# Designing a minibinder for a Knr4/Smi1-like protein

How does a helical binder grip a surface made mostly of loops, where exposed backbone and charged groups lie among sulfur-containing and aromatic side chains? That is the problem posed by this site on a Knr4/Smi1-like domain-containing protein from Micromonosporaceae. All structures and changes in binding here are computed, not measured.

Target sequence: MDDREARREVLRLLPQAQRAPEQAFPGGAGDRELADLQRRLGGPLPAVLTDWLRVCKGEAICAGGVYGARPDQPFLDIAERVAPFPQWRDLGWLPVAGDGCGNVYVLLTRGDLAGQVAFVDTMSDPGSIESITADSLWTFLRWLLIRG

Starting binder, 94 residues: RLTERERERERKRVKHEIRRQLFGPLDAALARGITGPPFVALFRAIIAELKAEFSAEHNDILIGVLDHALLQPRPFLGVPPEALRAELVAKIQQ

Modelled complex:
Amino acid sequence: MDDREARREVLRLLPQAQRAPEQAFPGGAGDRELADLQRRLGGPLPAVLTDWLRVCKGEAICAGGVYGARPDQPFLDIAERVAPFPQWRDLGWLPVAGDGCGNVYVLLTRGDLAGQVAFVDTMSDPGSIESITADSLWTFLRWLLIRG
Amino acid sequence: RLTERERERERKRVKHEIRRQLFGPLDAALARGITGPPFVALFRAIIAELKAEFSAEHNDILIGVLDHALLQPRPFLGVPPEALRAELVAKIQQ
């Protein structure tokens, strides 16, 4: 599935995930919120991540949450999720979602796998990629929203 | 007598199940906006249930998962993480 099709499916599926009662769904990030996140991470975000964050800036949907620009909810905030694992800054790994079991999925920004999304078992070895989950952020998000 | 391979498989199974039973309810509570003292009360209750369910021979796994949970961003606002850890480790080892 190409990214344009995956993005279309994500935009179709997201409102269904956002219908959970008793949850706040703040929508997308504005320019100020994205600039703040970039400052806290120490550099620019990949364009694909910025595109997504303008749609959904981090929400408690799916099993482990989808992360973004949420300084008001640290468990959904990318910079707060990096803080326990500072080596991720040098590796270029950006946490984008949880797995519901205390582990995370990371968007890779450097090296041969740049643009892909990987699974990291943060309890066992936070410095190693356990597996590749998806070839792109949009295909990852589609996969995640389908499984819930 | 269990072989080393059988012991390793059992420990992996136990670790996975403890992680699922701890993080599932905690993530659900955070999604509902439960933070601070009520969140800490839920955390305490889940640790007590896990201690009761799993053999003491796996206390090291339970403590490891506890330590992993305490690394999570700000789920424990209002309670010092070191004090909570000390309390819960003592209860696990009783």

Each variant is built from, and compared with, the reference, meaning the best design so far. Substitutions are always in the binder, and target residues are marked as such.

## K15E, R20N, R32Y and H68F

Lys15 contacts target Met123 and Ser124, Arg20 rests on target Cys101, Arg32 grazes target Glu22, and His68 hydrogen-bonds to target Gly102 and Thr122. What happens when all four change?

The result is a predicted loss, with no reliable placement of the binder. Reversing the charge at 15 and removing the polar ring at 68 may both contribute.

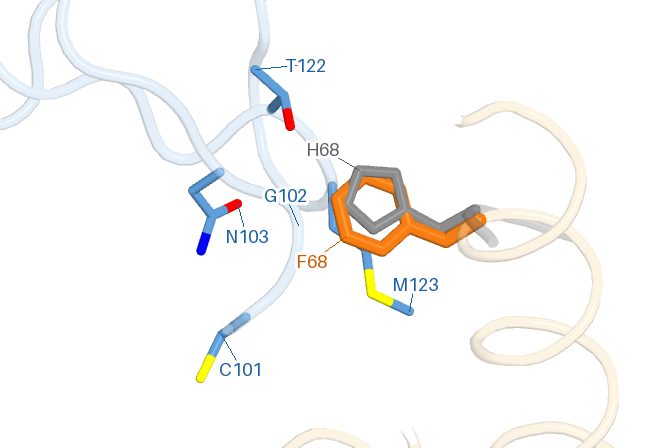
H68F, with the old side chain gray, the new one orange, and target residues including Gly102, Thr122 and Met123 blue. Each close-up shows one of several predicted models, with close polar atoms joined by dashes; the text counts only contacts that most of the models share.

## F23I and L30H

On helix 1, Phe23 lies against target Cys101 and Gly102, and Leu30 against target Phe75. How do isoleucine and histidine compare?

They come out behind in the prediction. Both keep those partners and Ala31 settles against target Phe75, but His68 stops packing against target Gly102. A flat ring may cover this loop better than a branched chain.

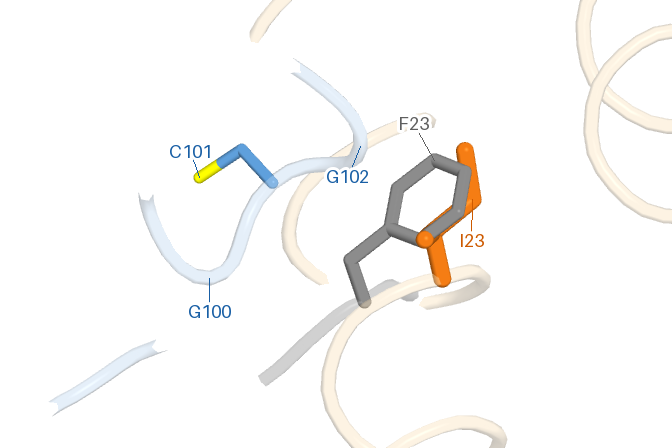
F23I beside target Gly100, Cys101 and Gly102.

## D27N, R74E, R85H and V89T

Asp27 only brushes target Gly64, while Arg74, Arg85 and Val89 make no lasting contact. Does replacing them matter?

The predicted loss is large, and no dependable complex emerges. The old contacts do not explain why.

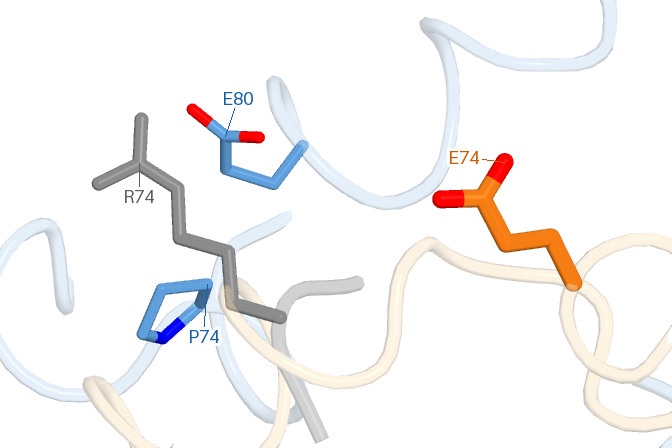
R74E near target Pro74 and Glu80, with the variant laid onto the earlier design's pose.

## R19N and R20V

Arg19 forms a salt bridge with target Asp121 and leans on target Met123, while Arg20 meets target Cys101. What follows from shortening both?

The variant falls behind in the prediction. Asn19 touches target Cys101, which Val20 hardly reaches. Lys15 takes over the salt bridge, apparently without making up for the arginines.

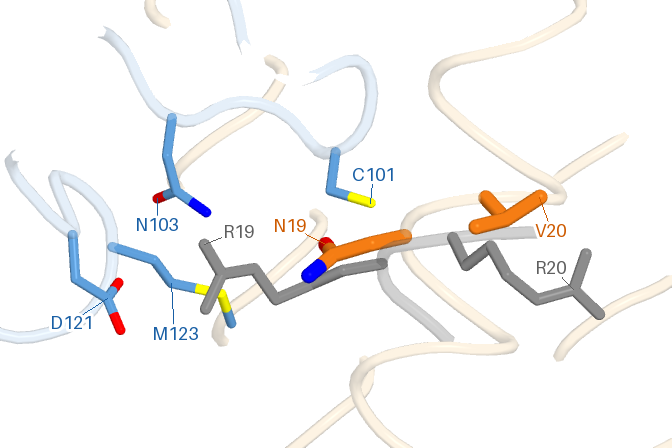
R19N and R20V with target Cys101, Asn103, Asp121 and Met123.

## R19D, D27Q, I61L and Q72N

Arg19 pairs with target Asp121, Gln72 hydrogen-bonds to target Arg81, and Asp27 and Ile61 skim target Gly64 and Met123, respectively. How does this set fare?

It lands far behind in the prediction, its placement uncertain. Asp19 plausibly repels target Asp121, though that substitution is not tested alone.

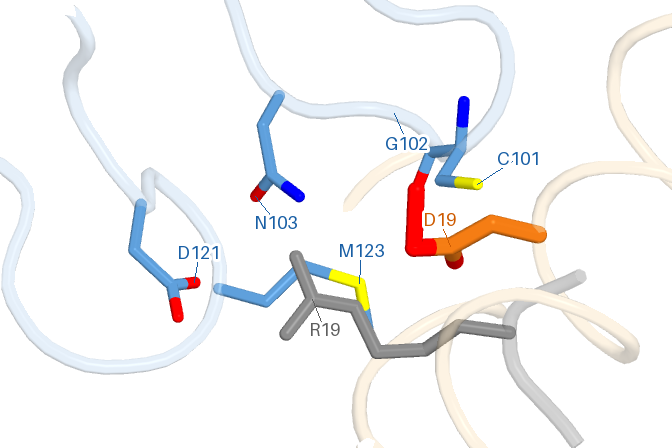
R19D near target Cys101, Asp121 and Met123.

## A31M and K91E

Ala31 on helix 1 just reaches target Gln23, Ala60 and Phe75, and Lys91 on helix 4 has no steady partner. What do methionine and glutamate bring?

They bring a predicted gain, and this variant becomes the reference. Met31 nestles against target Ala60, Gly64 and Phe75, with a backbone hydrogen bond to target Gln23, while His68 loses its packing against target Gly102. Added nonpolar contact may help, but Glu91 could contribute despite having no partner.

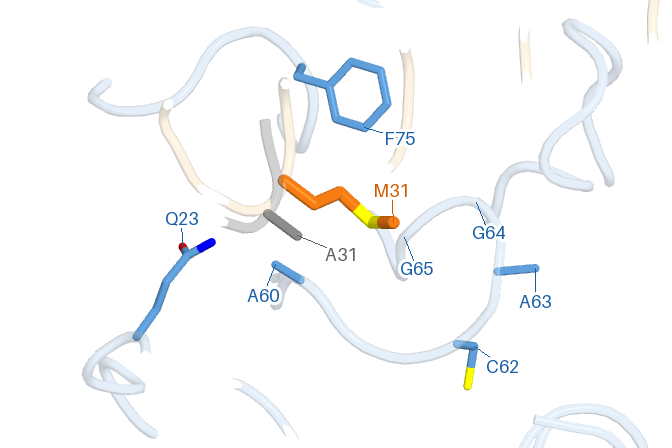
A31M among target Gln23, Ala60, Gly64 and Phe75.

## F23L and V65Y

Phe23 covers target Cys101 and Gly102, and Val65 on helix 3 touches target Met123. What if the first loses a ring and the second acquires one?

A large predicted loss follows. Both keep their partners, and Leu23, Asp27 and Leu30 add contacts, but Lys15 leaves target Met123 and His68 loses its hydrogen bond to target Thr122. Bulky tyrosine may displace its neighbors.

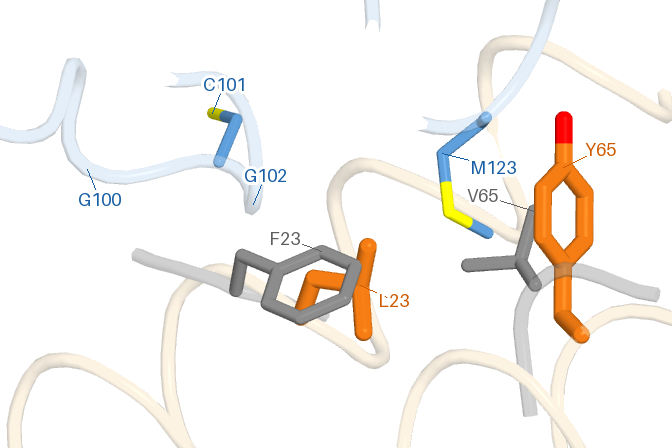
F23L and V65Y with target Gly100, Cys101, Gly102 and Met123.

## R20G and V65D

Arg20 sits against target Cys101 and Val65 against target Met123. How do glycine and aspartate serve there?

The prediction puts them behind. Gly20 scarcely reaches its partner, and Lys15 slips off target Met123, although Arg19 and Phe23 add packing. Asp65 still meets that methionine, probably a poor setting for a charge.

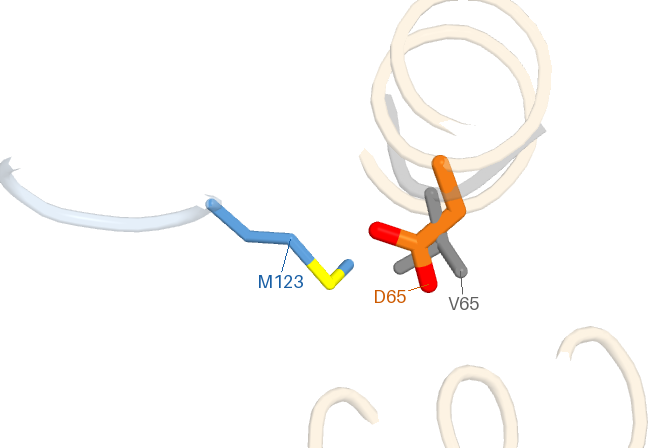
V65D beside target Met123.

## K15R and H68N

Lys15 touches target Met123 and hydrogen-bonds to target Ser124, while His68 hydrogen-bonds to target Thr122 and the backbone of target Gly102. What do these polar exchanges do?

The variant comes out ahead in the prediction and is the new reference. Arg15 keeps lysine's contacts and adds a salt bridge to target Asp121. Asn68 holds target Thr122 and Met123, while Gln72 takes up the backbone bond. Arginine's reach and asparagine's compactness may both suit this loop.

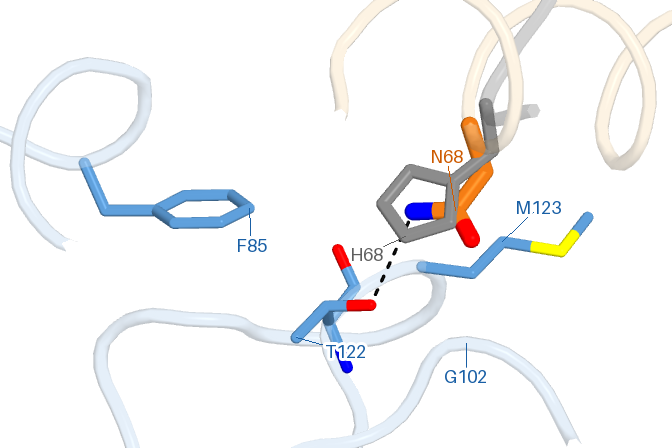
H68N with target Phe85, Gly102, Thr122 and Met123.

## R15S and F23L

Arg15 engages target Asp121, Met123 and Ser124, and Phe23 lies over target Cys101 and Gly102. What is the effect of smaller side chains?

Predicted binding drops sharply. Leu23 retains its partners, but Ser15 has none, suggesting that serine is too short. Leucine may share the cost, since both variants containing it fall far behind.

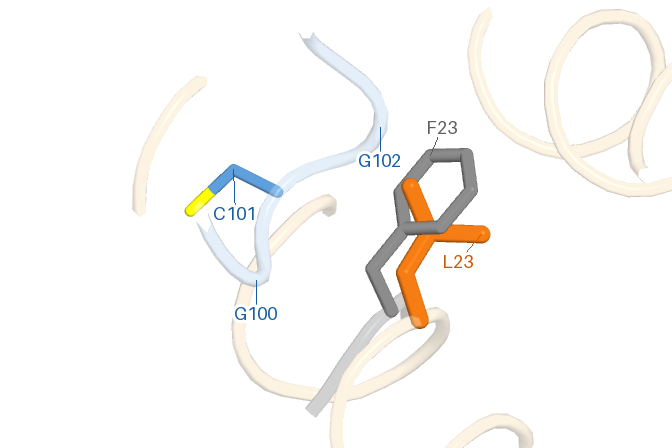
F23L against target Gly100, Cys101 and Gly102.

## M31K and L71F

Met31 contacts target Ala60, Gly64 and Phe75, and Leu71 on helix 3 rests against target Pro84 and Phe85. Where do lysine and phenylalanine leave the design?

They leave it far behind in the prediction, without a trustworthy bound arrangement. A charge in a nonpolar patch, crowding at 71, or both could be responsible.

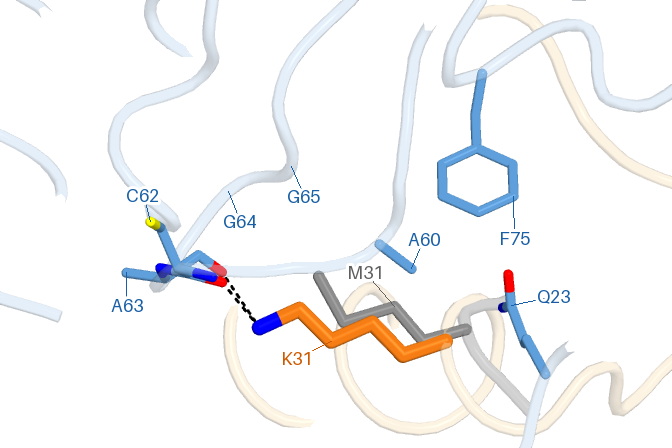
M31K near target Gln23, Ala60, Gly64 and Phe75.

## L2E, M31A, S55P and Q93E

Met31 lies against target Ala60, Gly64 and Phe75. Leu2 and Ser55 in loops and Gln93 on helix 4 have no stable contacts. What happens when alanine returns alongside these other substitutions?

The outcome is a predicted gain, and all four are carried forward. Ala31 only grazes the target, the other three remain without partners, and Arg32 now packs against target Glu22. These contacts hardly explain the gain, but methionine appears dispensable here.

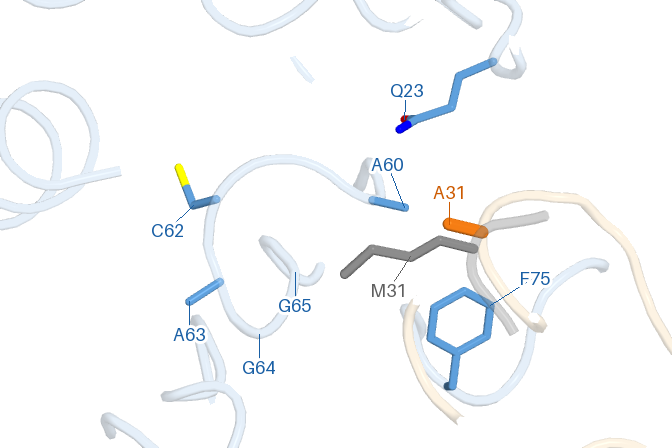
M31A near target Gln23, Ala60, Gly64 and Phe75.

## R20N and L30Y

Arg20 touches target Cys101, and Leu30 touches target Phe75. How does the interface respond to a short amide and an aromatic ring?

It shows a large predicted loss, and the binder cannot be placed with confidence. Tyrosine may be too bulky, or asparagine too short.

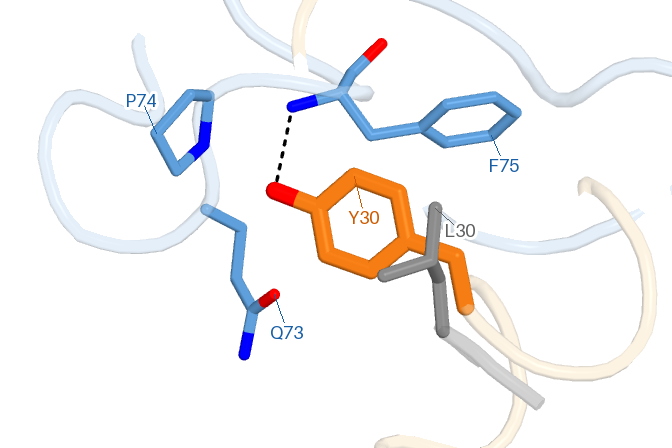
L30Y beside target Gln73, Pro74 and Phe75.

## F23H and N68H

Phe23 rests on target Cys101 and Gly102, and Asn68 contacts target Thr122 and Met123. What does histidine do in both places?

The variant comes out far behind in the prediction. Both histidines keep those partners, but Arg19 loses hydrogen bonds to target Gly102 and Thr122, and Leu71 leaves target Pro84. The pair seems to disturb the surrounding network.

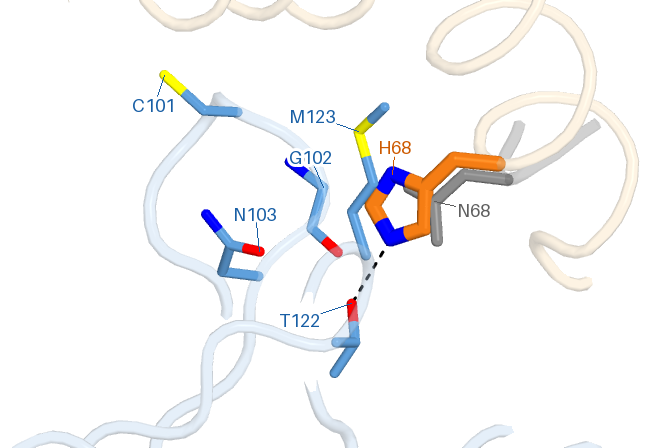
N68H with target Gly102, Thr122 and Met123.

## H58F and P73N

His58, in a loop, has no regular partner, while Pro73 on helix 3 packs against target Pro74, Glu80 and Arg81. What comes of replacing them?

A predicted gain makes this the reference. Neither new residue holds a steady contact, and Arg32 and Gln72 lose some packing. However, Asp27 meets target Phe75, Ala31 makes a backbone hydrogen bond to target Gln73, and Arg15's salt bridge, missing from the previous reference's model, returns. The binder may be settling differently onto the site.

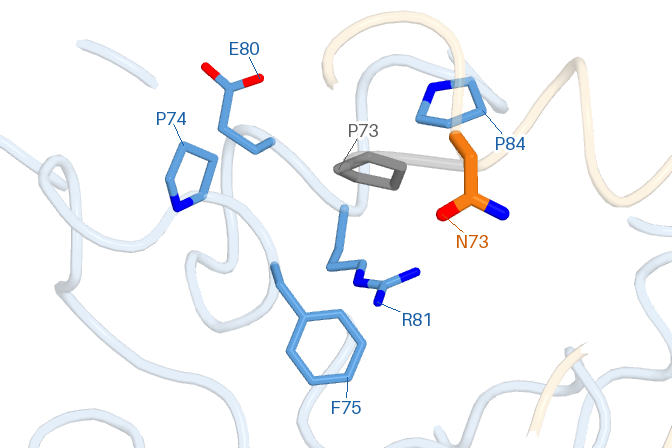
P73N among target Pro74, Phe75, Glu80, Arg81 and Pro84.

## The resulting design

This last variant is the best overall, far ahead of the start in the prediction and with a confidently modelled interface. It carries L2E, K15R, S55P, H58F, H68N, P73N, K91E and Q93E.

Final sequence: RETERERERERKRVRHEIRRQLFGPLDAALARGITGPPFVALFRAIIAELKAEFPAEFNDILIGVLDNALLQNRPFLGVPPEALRAELVAEIEQ

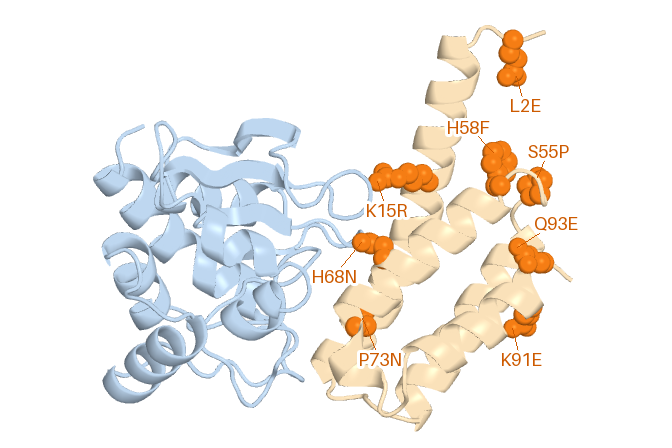
The final complex, with the target pale blue, the binder pale orange, and side chains that differ from the start as orange spheres.

## What this target wants

The predictions favor long, positive side chains at binder positions 15 and 19, where arginines pair with target Asp121 and lie against target Met123. They also favor keeping Arg20 on target Cys101 and Phe23 over target Cys101 and Gly102.

On helix 3, the preferred pattern is a small nonpolar Val65 beside target Met123, with the amides of Asn68 and Gln72 hydrogen-bonding to target Thr122. Nonpolar contacts complete the modelled interface: Leu71 on target Pro84 and Phe85, and Leu30 and Phe76 on target Phe75.

Because substitutions always come in groups, rules for single positions remain inferences. With that caution, the predictions favor avoiding short or acidic residues at 15 and 19, short ones at 20, replacements for Phe23, rings at 30, and bulk or charge at 65.